A phenylalanine on one helix of the target, a PIN domain-containing protein, sits amid the site studied here, touched by both of the first two helices of a 69-residue minibinder. Every structure and binding effect described below is a computational prediction, not a measurement.

Target: MSRFTVVFDACCLYPAPLRDFLMELTTAELFRAKWTWAIHEEWTRNLLHNRPDLTREAVKRTCALMNRAAPDCLVEGYEHLIPVVELPDADDRHVLAAAIHARADAIVTFNLKDFPAAELGKFNVEAIHPDDFISYQFDLHEPAVVIAAQRCLHISAESTQRERRKAPGQNGESAQPFR

Starting binder: MILDKMLEFLETFFKNGFKLRVVLKFFIKILDKDEFTDLAERFKKIYDDDDIDNEELFEKVKELLKKYK

The predicted pose of the binder on its target:
Amino acid sequence: MSRFTVVFDACCLYPAPLRDFLMELTTAELFRAKWTWAIHEEWTRNLLHNRPDLTREAVKRTCALMNRAAPDCLVEGYEHLIPVVELPDADDRHVLAAAIHARADAIVTFNLKDFPAAELGKFNVEAIHPDDFISYQFDLHEPAVVIAAQRCLHISAESTQRERRKAPGQNGESAQPFR
Amino acid sequence: MILDKMLEFLETFFKNGFKLRVVLKFFIKILDKDEFTDLAERFKKIYDDDDIDNEELFEKVKELLKKYK
């Protein structure tokens, strides 16, 4: 396994700008991103609750696009590990179980206290705050991270020399799923 | 447009407890080659100021983004 493998916790996928940025970084192939249908269910349920203007169909389409953009992202078959792990919140165990099953190096999450190092260390997994994760990527791969940020902000490399030609997705085939 | 997207990005990262110096660093890199050279220089001054905390950084960058819209 030559690339760093991470599981994105639902809290990192809930905010659209962060989700879009993490997906741009993922498509740049700087690391292997992993998640589960349970993780998708958690962030999308919260999003629909807080944004009633969004439809279930639109959210499902977003999940499908994320899965297509990140090959091998879906972790399945981890549920037997849930009883093996202990965490402060039993409802977080599925995330660690998935990380163990996928042989992930880290869980990226805002909720570091919910993933204590003493428990994760038993399985050679660490919890990393998204800020530290992005800082790490920037330190190692600065040009790629800048390009990913430009894509997330809808800035072409050519905007300094000429006007932006067209909105993304001009004939539907060139549009990025997260633009 | 670009500045609106940067403001949304900044606000999201701030609300989620990010250290905004990383966000500011790539904003500077993005703007340095563009019609926003003056803004990039102002961001760099904020970035280089070791004495400001994350809340002050957020407010200064937010106000500059609004000013240049």

Each design makes swaps in the template, the best binder so far, which is initially the starting sequence.

## Design 1: positions 18 and 22

The binder's loop residue Phe18 rests against target Leu18, Phe110, Pro130, Asp131 and Ile134, while its Val22, in helix 2, touches target Ser135. Does Phe18Leu/Val22Asn tend to improve or spoil binding?

Prediction: It tends to improve it. The leucine keeps those contacts except Ile134, which Asn22 now touches while hydrogen-bonding to Ser135. An amide plausibly suits that hydroxyl better than valine does, though neither swap is tested alone. Both enter the template.

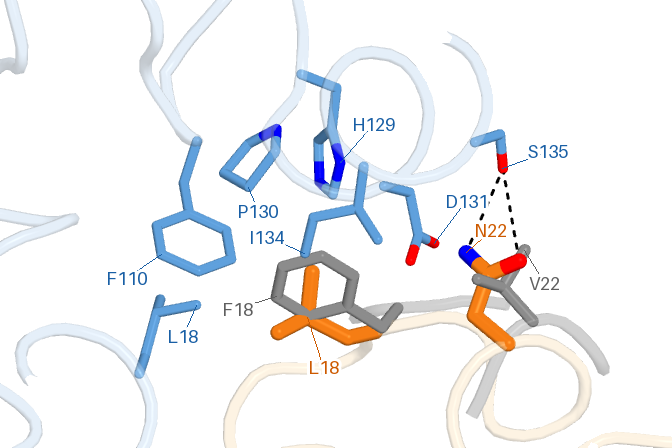
Phe18Leu/Val22Asn near target Phe110, Ile134 and Ser135, with old side chains gray, new ones orange and target residues blue. These views use one predicted model apiece and draw its polar contacts as dashes; the text goes by what most predictions agree on, which may be fewer bonds.

## Design 2: position 38

Binder Asp38, in helix 3, has no lasting target contact. Is Asp38Glu a stronger or weaker binder than the template?

Prediction: Neither, about on par. Glutamate keeps the charge and is likewise unengaged. The template stays.

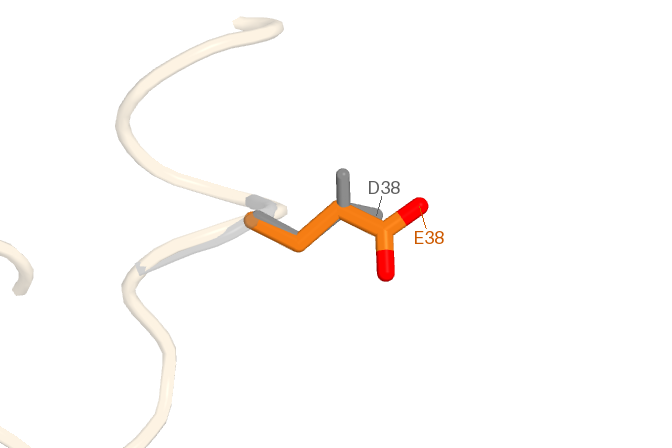
Asp38Glu, with no target residue close enough to draw.

## Design 3: position 35

The binder's loop residue Glu35 forms a salt bridge with target Arg164 and hydrogen-bonds to its backbone. After Glu35Leu, does the binder attach better?

Prediction: No, it attaches less well. Leucine makes no steady contact, probably because it can supply neither the charge nor the hydrogen bond. Glu35 stays.

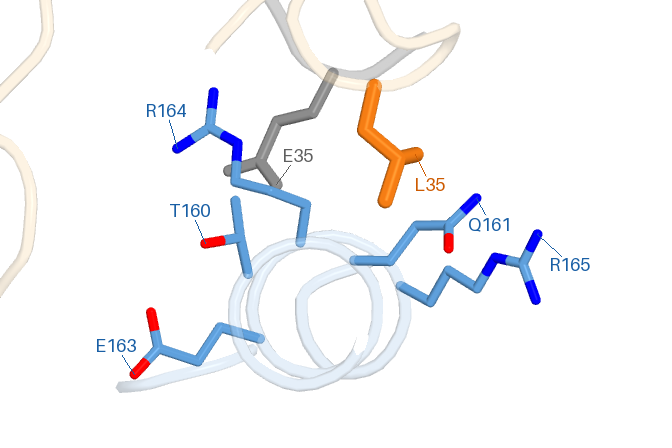
Glu35Leu near target Glu163, Arg164 and Arg165.

## Design 4: position 13

Binder Phe13, in helix 1, lies against target Leu18 and Ile134. Does Phe13Trp help or harm binding?

Prediction: It helps. The binder shifts, and tryptophan reaches target Pro17 and Phe21 as well. Its broader ring seems to cover this hydrophobic patch more fully. Trp13 joins the template.

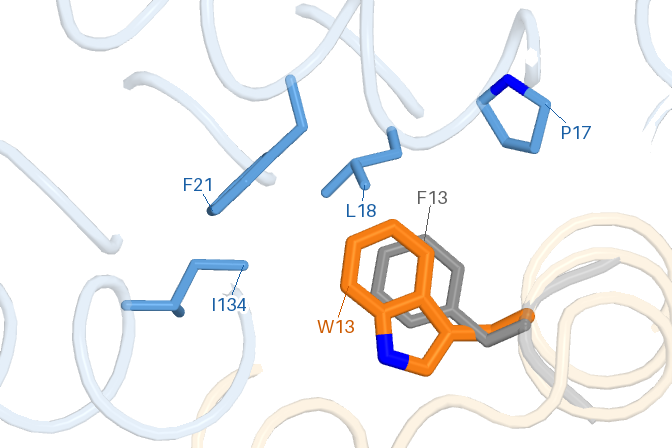
Phe13Trp among target Pro17, Leu18, Phe21 and Ile134.

## Design 5: positions 5 and 25

Binder Lys5 touches target Leu153, and binder Lys25 leans on target Phe138. Is Lys5Ile/Lys25Leu stronger or weaker than the template?

Prediction: Much weaker. Both replacements keep those partners, but binder Met6 loses Leu153 and binder Lys29 stops packing against target Glu142. The lysines' reach or charge may matter, though the contacts hardly explain so large a drop, and neither swap can be singled out. Both lysines stay.

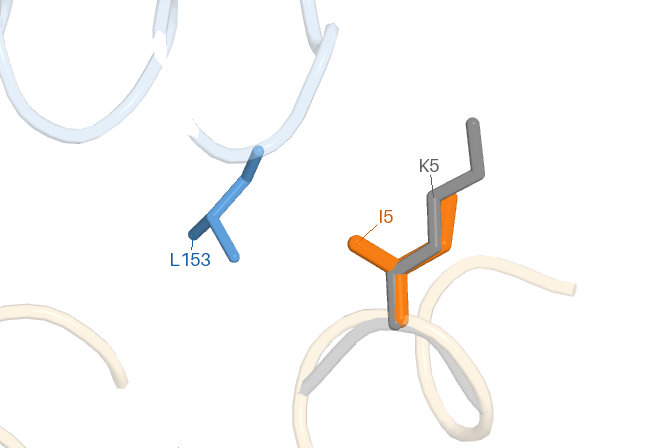
Lys5Ile beside target Leu153.

## Design 6: positions 13 and 19

Binder Trp13 covers target Pro17, Leu18, Phe21 and Ile134. Binder Lys19 touches target Asp131, with a backbone hydrogen bond. After Trp13Ile/Lys19Tyr, is attachment better?

Prediction: No, it is far worse, and no reliable bound arrangement emerges. Losing the broad ring, the positive charge near Asp131, or both could be responsible. Neither swap is kept.

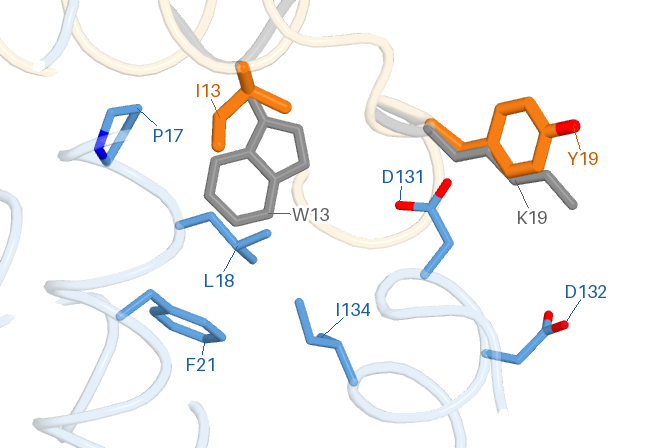
Trp13Ile/Lys19Tyr overlaid on the earlier pose, near target Phe21, Asp131 and Ile134.

## Design 7: position 30

Binder Ile30, in helix 2, touches target Gln150. Does Ile30Ala tend to improve or spoil binding?

Prediction: It tends to improve it. Alanine meets both Ala149 and Gln150 of the target, with a backbone hydrogen bond to the latter. The binder shifts: its Glu8 and Phe9 gain target Pro17, Phe9 trades Leu153 for Cys152, and Trp13 leaves Pro17 and Ile134. A smaller side chain may let the helices settle closer. Ala30 joins the template.

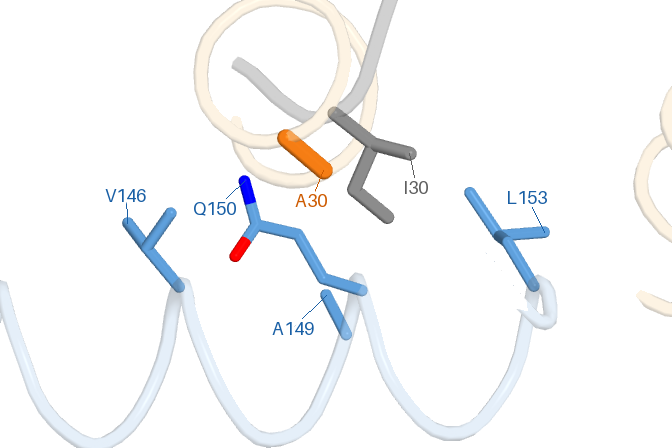
Ile30Ala facing target Val146, Ala149, Gln150 and Leu153.

## Design 8: position 16

Binder Asn16, in helix 1, touches target Phe110. Does Asn16Lys make a stronger or weaker binder?

Prediction: Neither. Lysine keeps Phe110 and adds target Pro15, but an extra touch from a flexible chain apparently counts for little. Asn16 stays.

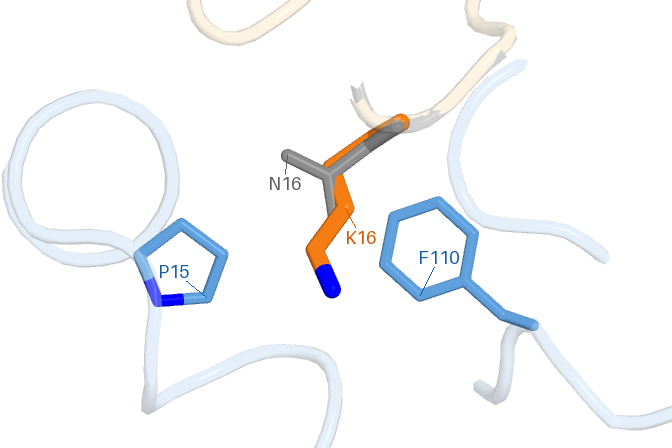
Asn16Lys beside target Pro15 and Phe110.

## Design 9: position 9

Binder Phe9, in helix 1, sits against target Pro17 and Cys152. After Phe9Leu, does the binder hold on better?

Prediction: No, less well. Leucine keeps Pro17 but exchanges Cys152 for Leu153, and binder Ala30 loses target Ala149. It probably fills this space less well than a flat ring. Phe9 stays.

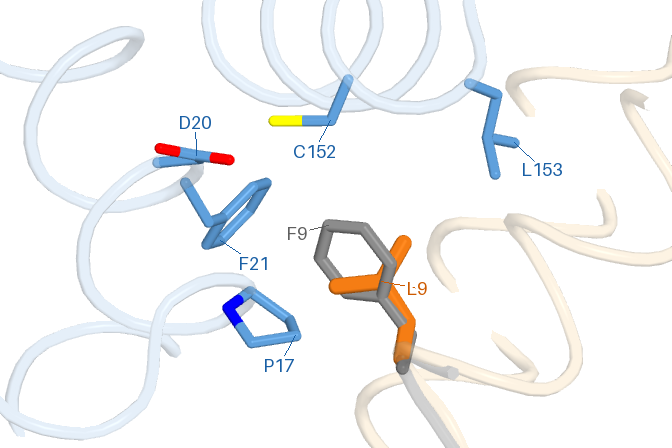
Phe9Leu among target Pro17, Phe21, Cys152 and Leu153.

## Design 10: position 9 again

The template's Phe9 still spans target Pro17 and Cys152. Does Phe9Glu improve or spoil binding?

Prediction: It spoils it badly. Glutamate retains only Pro17, and binder Trp13 trades target Leu18 for Ile134. A negative charge is probably costly on this largely nonpolar surface, especially near target Asp20. The swap is dropped.

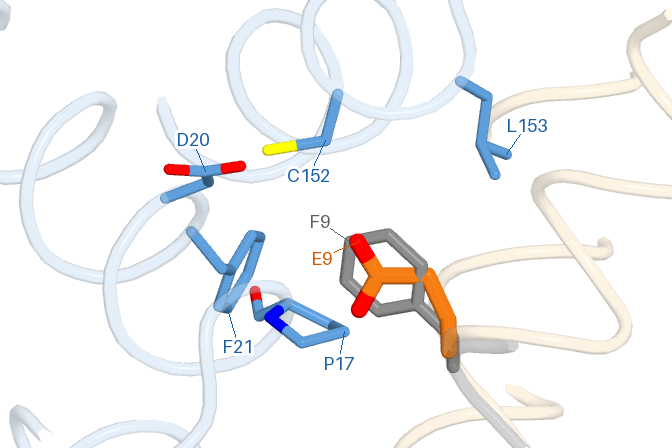
Phe9Glu near target Pro17, Asp20 and Cys152.

## Design 11: position 34

The binder's loop residue Asp34 has no regular partner on the target. Is Asp34Glu stronger or weaker than the template?

Prediction: About on par. The longer acid finds no steady partner either, so Asp34 stays.

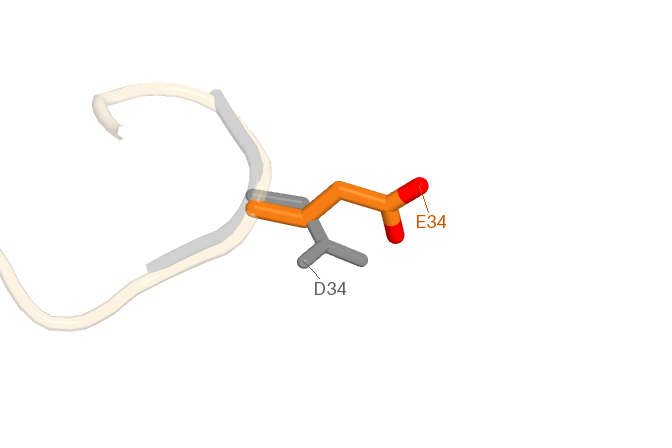
Asp34Glu, with no target residue within drawing range.

## Design 12: positions 13 and 46

Binder Trp13 now rests on target Leu18 and Phe21, while Ile46, in helix 3, has no stable target contact. After Trp13Phe/Ile46Val, is attachment better?

Prediction: No, it is poorer. Phenylalanine keeps only the target's Leu18, Val46 remains unengaged, and binder Ala30 loses target Ala149 and Gln150. Design 4 points to the smaller ring, although Val46 may contribute. The template is unchanged.

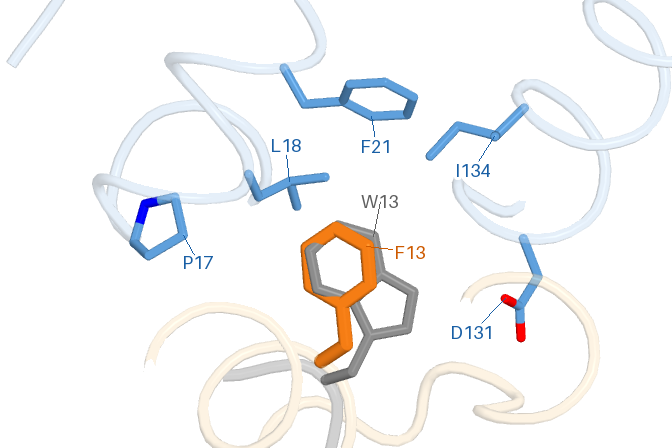
Trp13Phe near target Pro17, Leu18 and Phe21.

## Design 13: position 2

Binder Ile2, early in helix 1, touches target Ile155. Does Ile2Leu help or harm binding?

Prediction: It seems to do neither. Leucine keeps Ile155 and adds target Leu153, while binder Ala30 loses target Ala149. These similar hydrophobic residues appear interchangeable here. Ile2 stays.

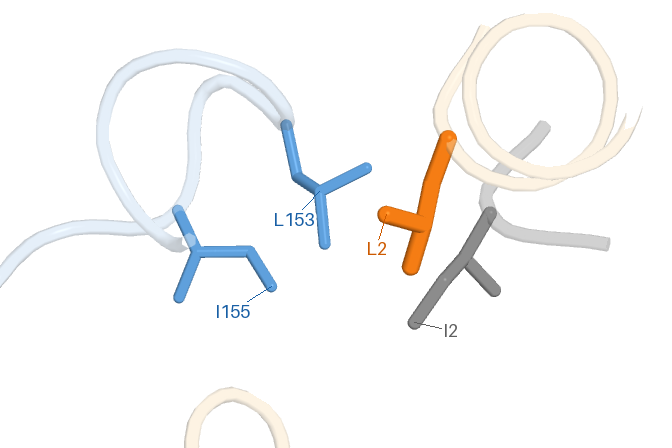
Ile2Leu beside target Leu153 and Ile155.

## Design 14: positions 30 and 34

Binder Ala30 meets target Ala149 and Gln150, and binder Asp34 has no steady partner. Is Ala30Val/Asp34Glu a stronger or weaker binder?

Prediction: Neither. Valine adds target Val146 but gives up the backbone hydrogen bond to Gln150, while Glu34 hydrogen-bonds to target Gln150 and His154. Binder Asn22 loses its bond to target Ser135. Gains and losses may cancel, and the template stays.

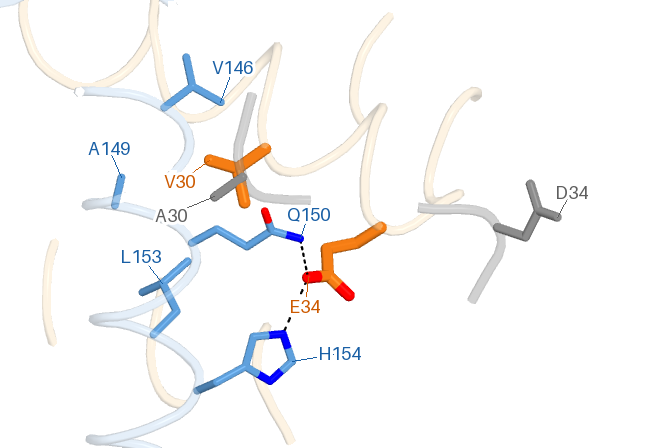
Ala30Val/Asp34Glu near target Val146, Ala149, Gln150 and His154.

## Design 15: position 29

Binder Lys29, in helix 2, forms a salt bridge with target Glu142 and touches Val146. After Lys29Arg, does the binder attach better?

Prediction: No, about as before. Arginine preserves both interactions and also packs against Glu142, suggesting that either positive residue serves. Lys29 stays.

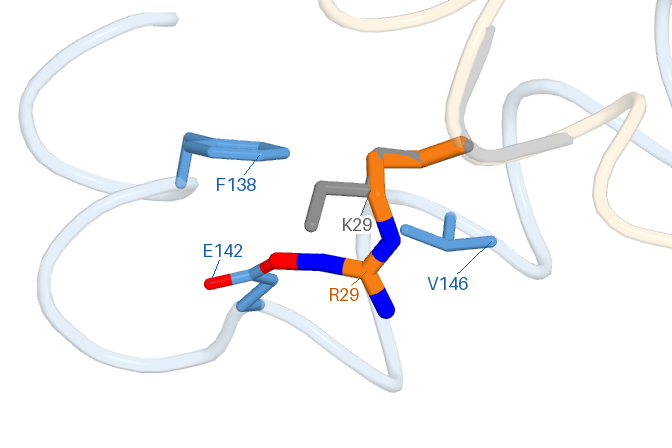
Lys29Arg near target Phe138, Glu142 and Val146.

## Design 16: position 18

The binder's Leu18 nestles against target Phe110, Pro130 and Asp131. Does Leu18Tyr tend to improve or spoil binding?

Prediction: It tends to spoil it severely. Tyrosine trades Phe110 for target His129, and a new salt bridge from binder Lys19 to target Asp132 does not compensate. The starting phenylalanine did reach Phe110, so tyrosine's hydroxyl may be too long or polar for this spot. Leucine stays.

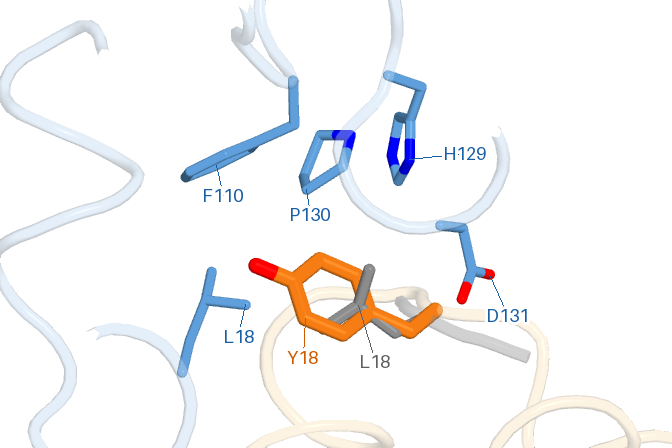
Leu18Tyr among target Phe110, His129, Pro130 and Asp131.

## Design 17: position 31

Binder Leu31, in helix 2, only grazes target Ile155. Is Leu31Phe stronger or weaker than the template?

Prediction: Much weaker. The ring contacts target Leu153 and Ile155, but binder Ala30 loses target Ala149 and Gln150, and binder Phe36 loses Ile155. The added bulk probably wedges its neighbors away. Leu31 stays.

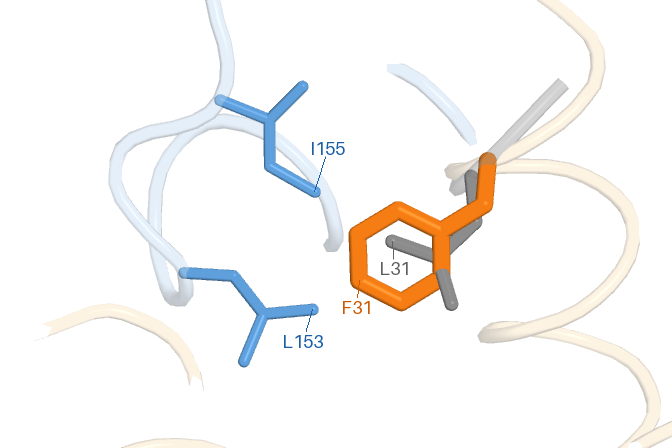
Leu31Phe beside target Leu153 and Ile155.

## What this target wants

The best binder overall is design 7, carrying Phe13Trp/Phe18Leu/Val22Asn/Ile30Ala. It is predicted to bind far better than the starting sequence, with a confidently modelled interface.

Final binder: MILDKMLEFLETWFKNGLKLRNVLKFFIKALDKDEFTDLAERFKKIYDDDDIDNEELFEKVKELLKKYK

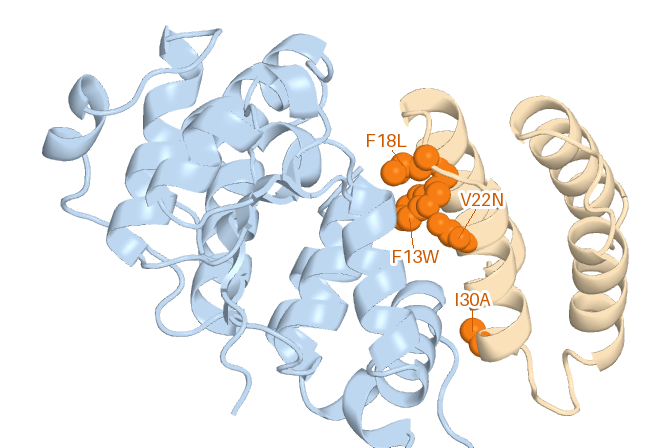
The final complex, with the target pale blue, the binder pale orange and side chains that differ from the start as orange spheres.

The predictions favor aromatic rings on the binder's first helix: phenylalanine at 9 against target Pro17 and Cys152, and tryptophan at 13 against target Leu18 and Phe21. Binder Phe26, never varied, also covers target Phe21, Ile134 and Phe138. Leucine at binder position 18, beside target Phe110, is favored together with asparagine at 22, which bonds to target Ser135. Position 30, facing target Ala149 and Gln150, favors a small residue, with valine tolerated alongside Glu34.

Around this core, the predictions support keeping lysine or arginine at binder position 29 for target Glu142, and glutamate at 35, although its contact with target Arg164 is not part of the final modelled interface. They argue against leucine or especially glutamate at 9, tyrosine at 18, phenylalanine at 31, and making lysines 5 and 25 hydrophobic together. Added contacts alone do not ensure better predicted binding, particularly when neighboring residues lose theirs.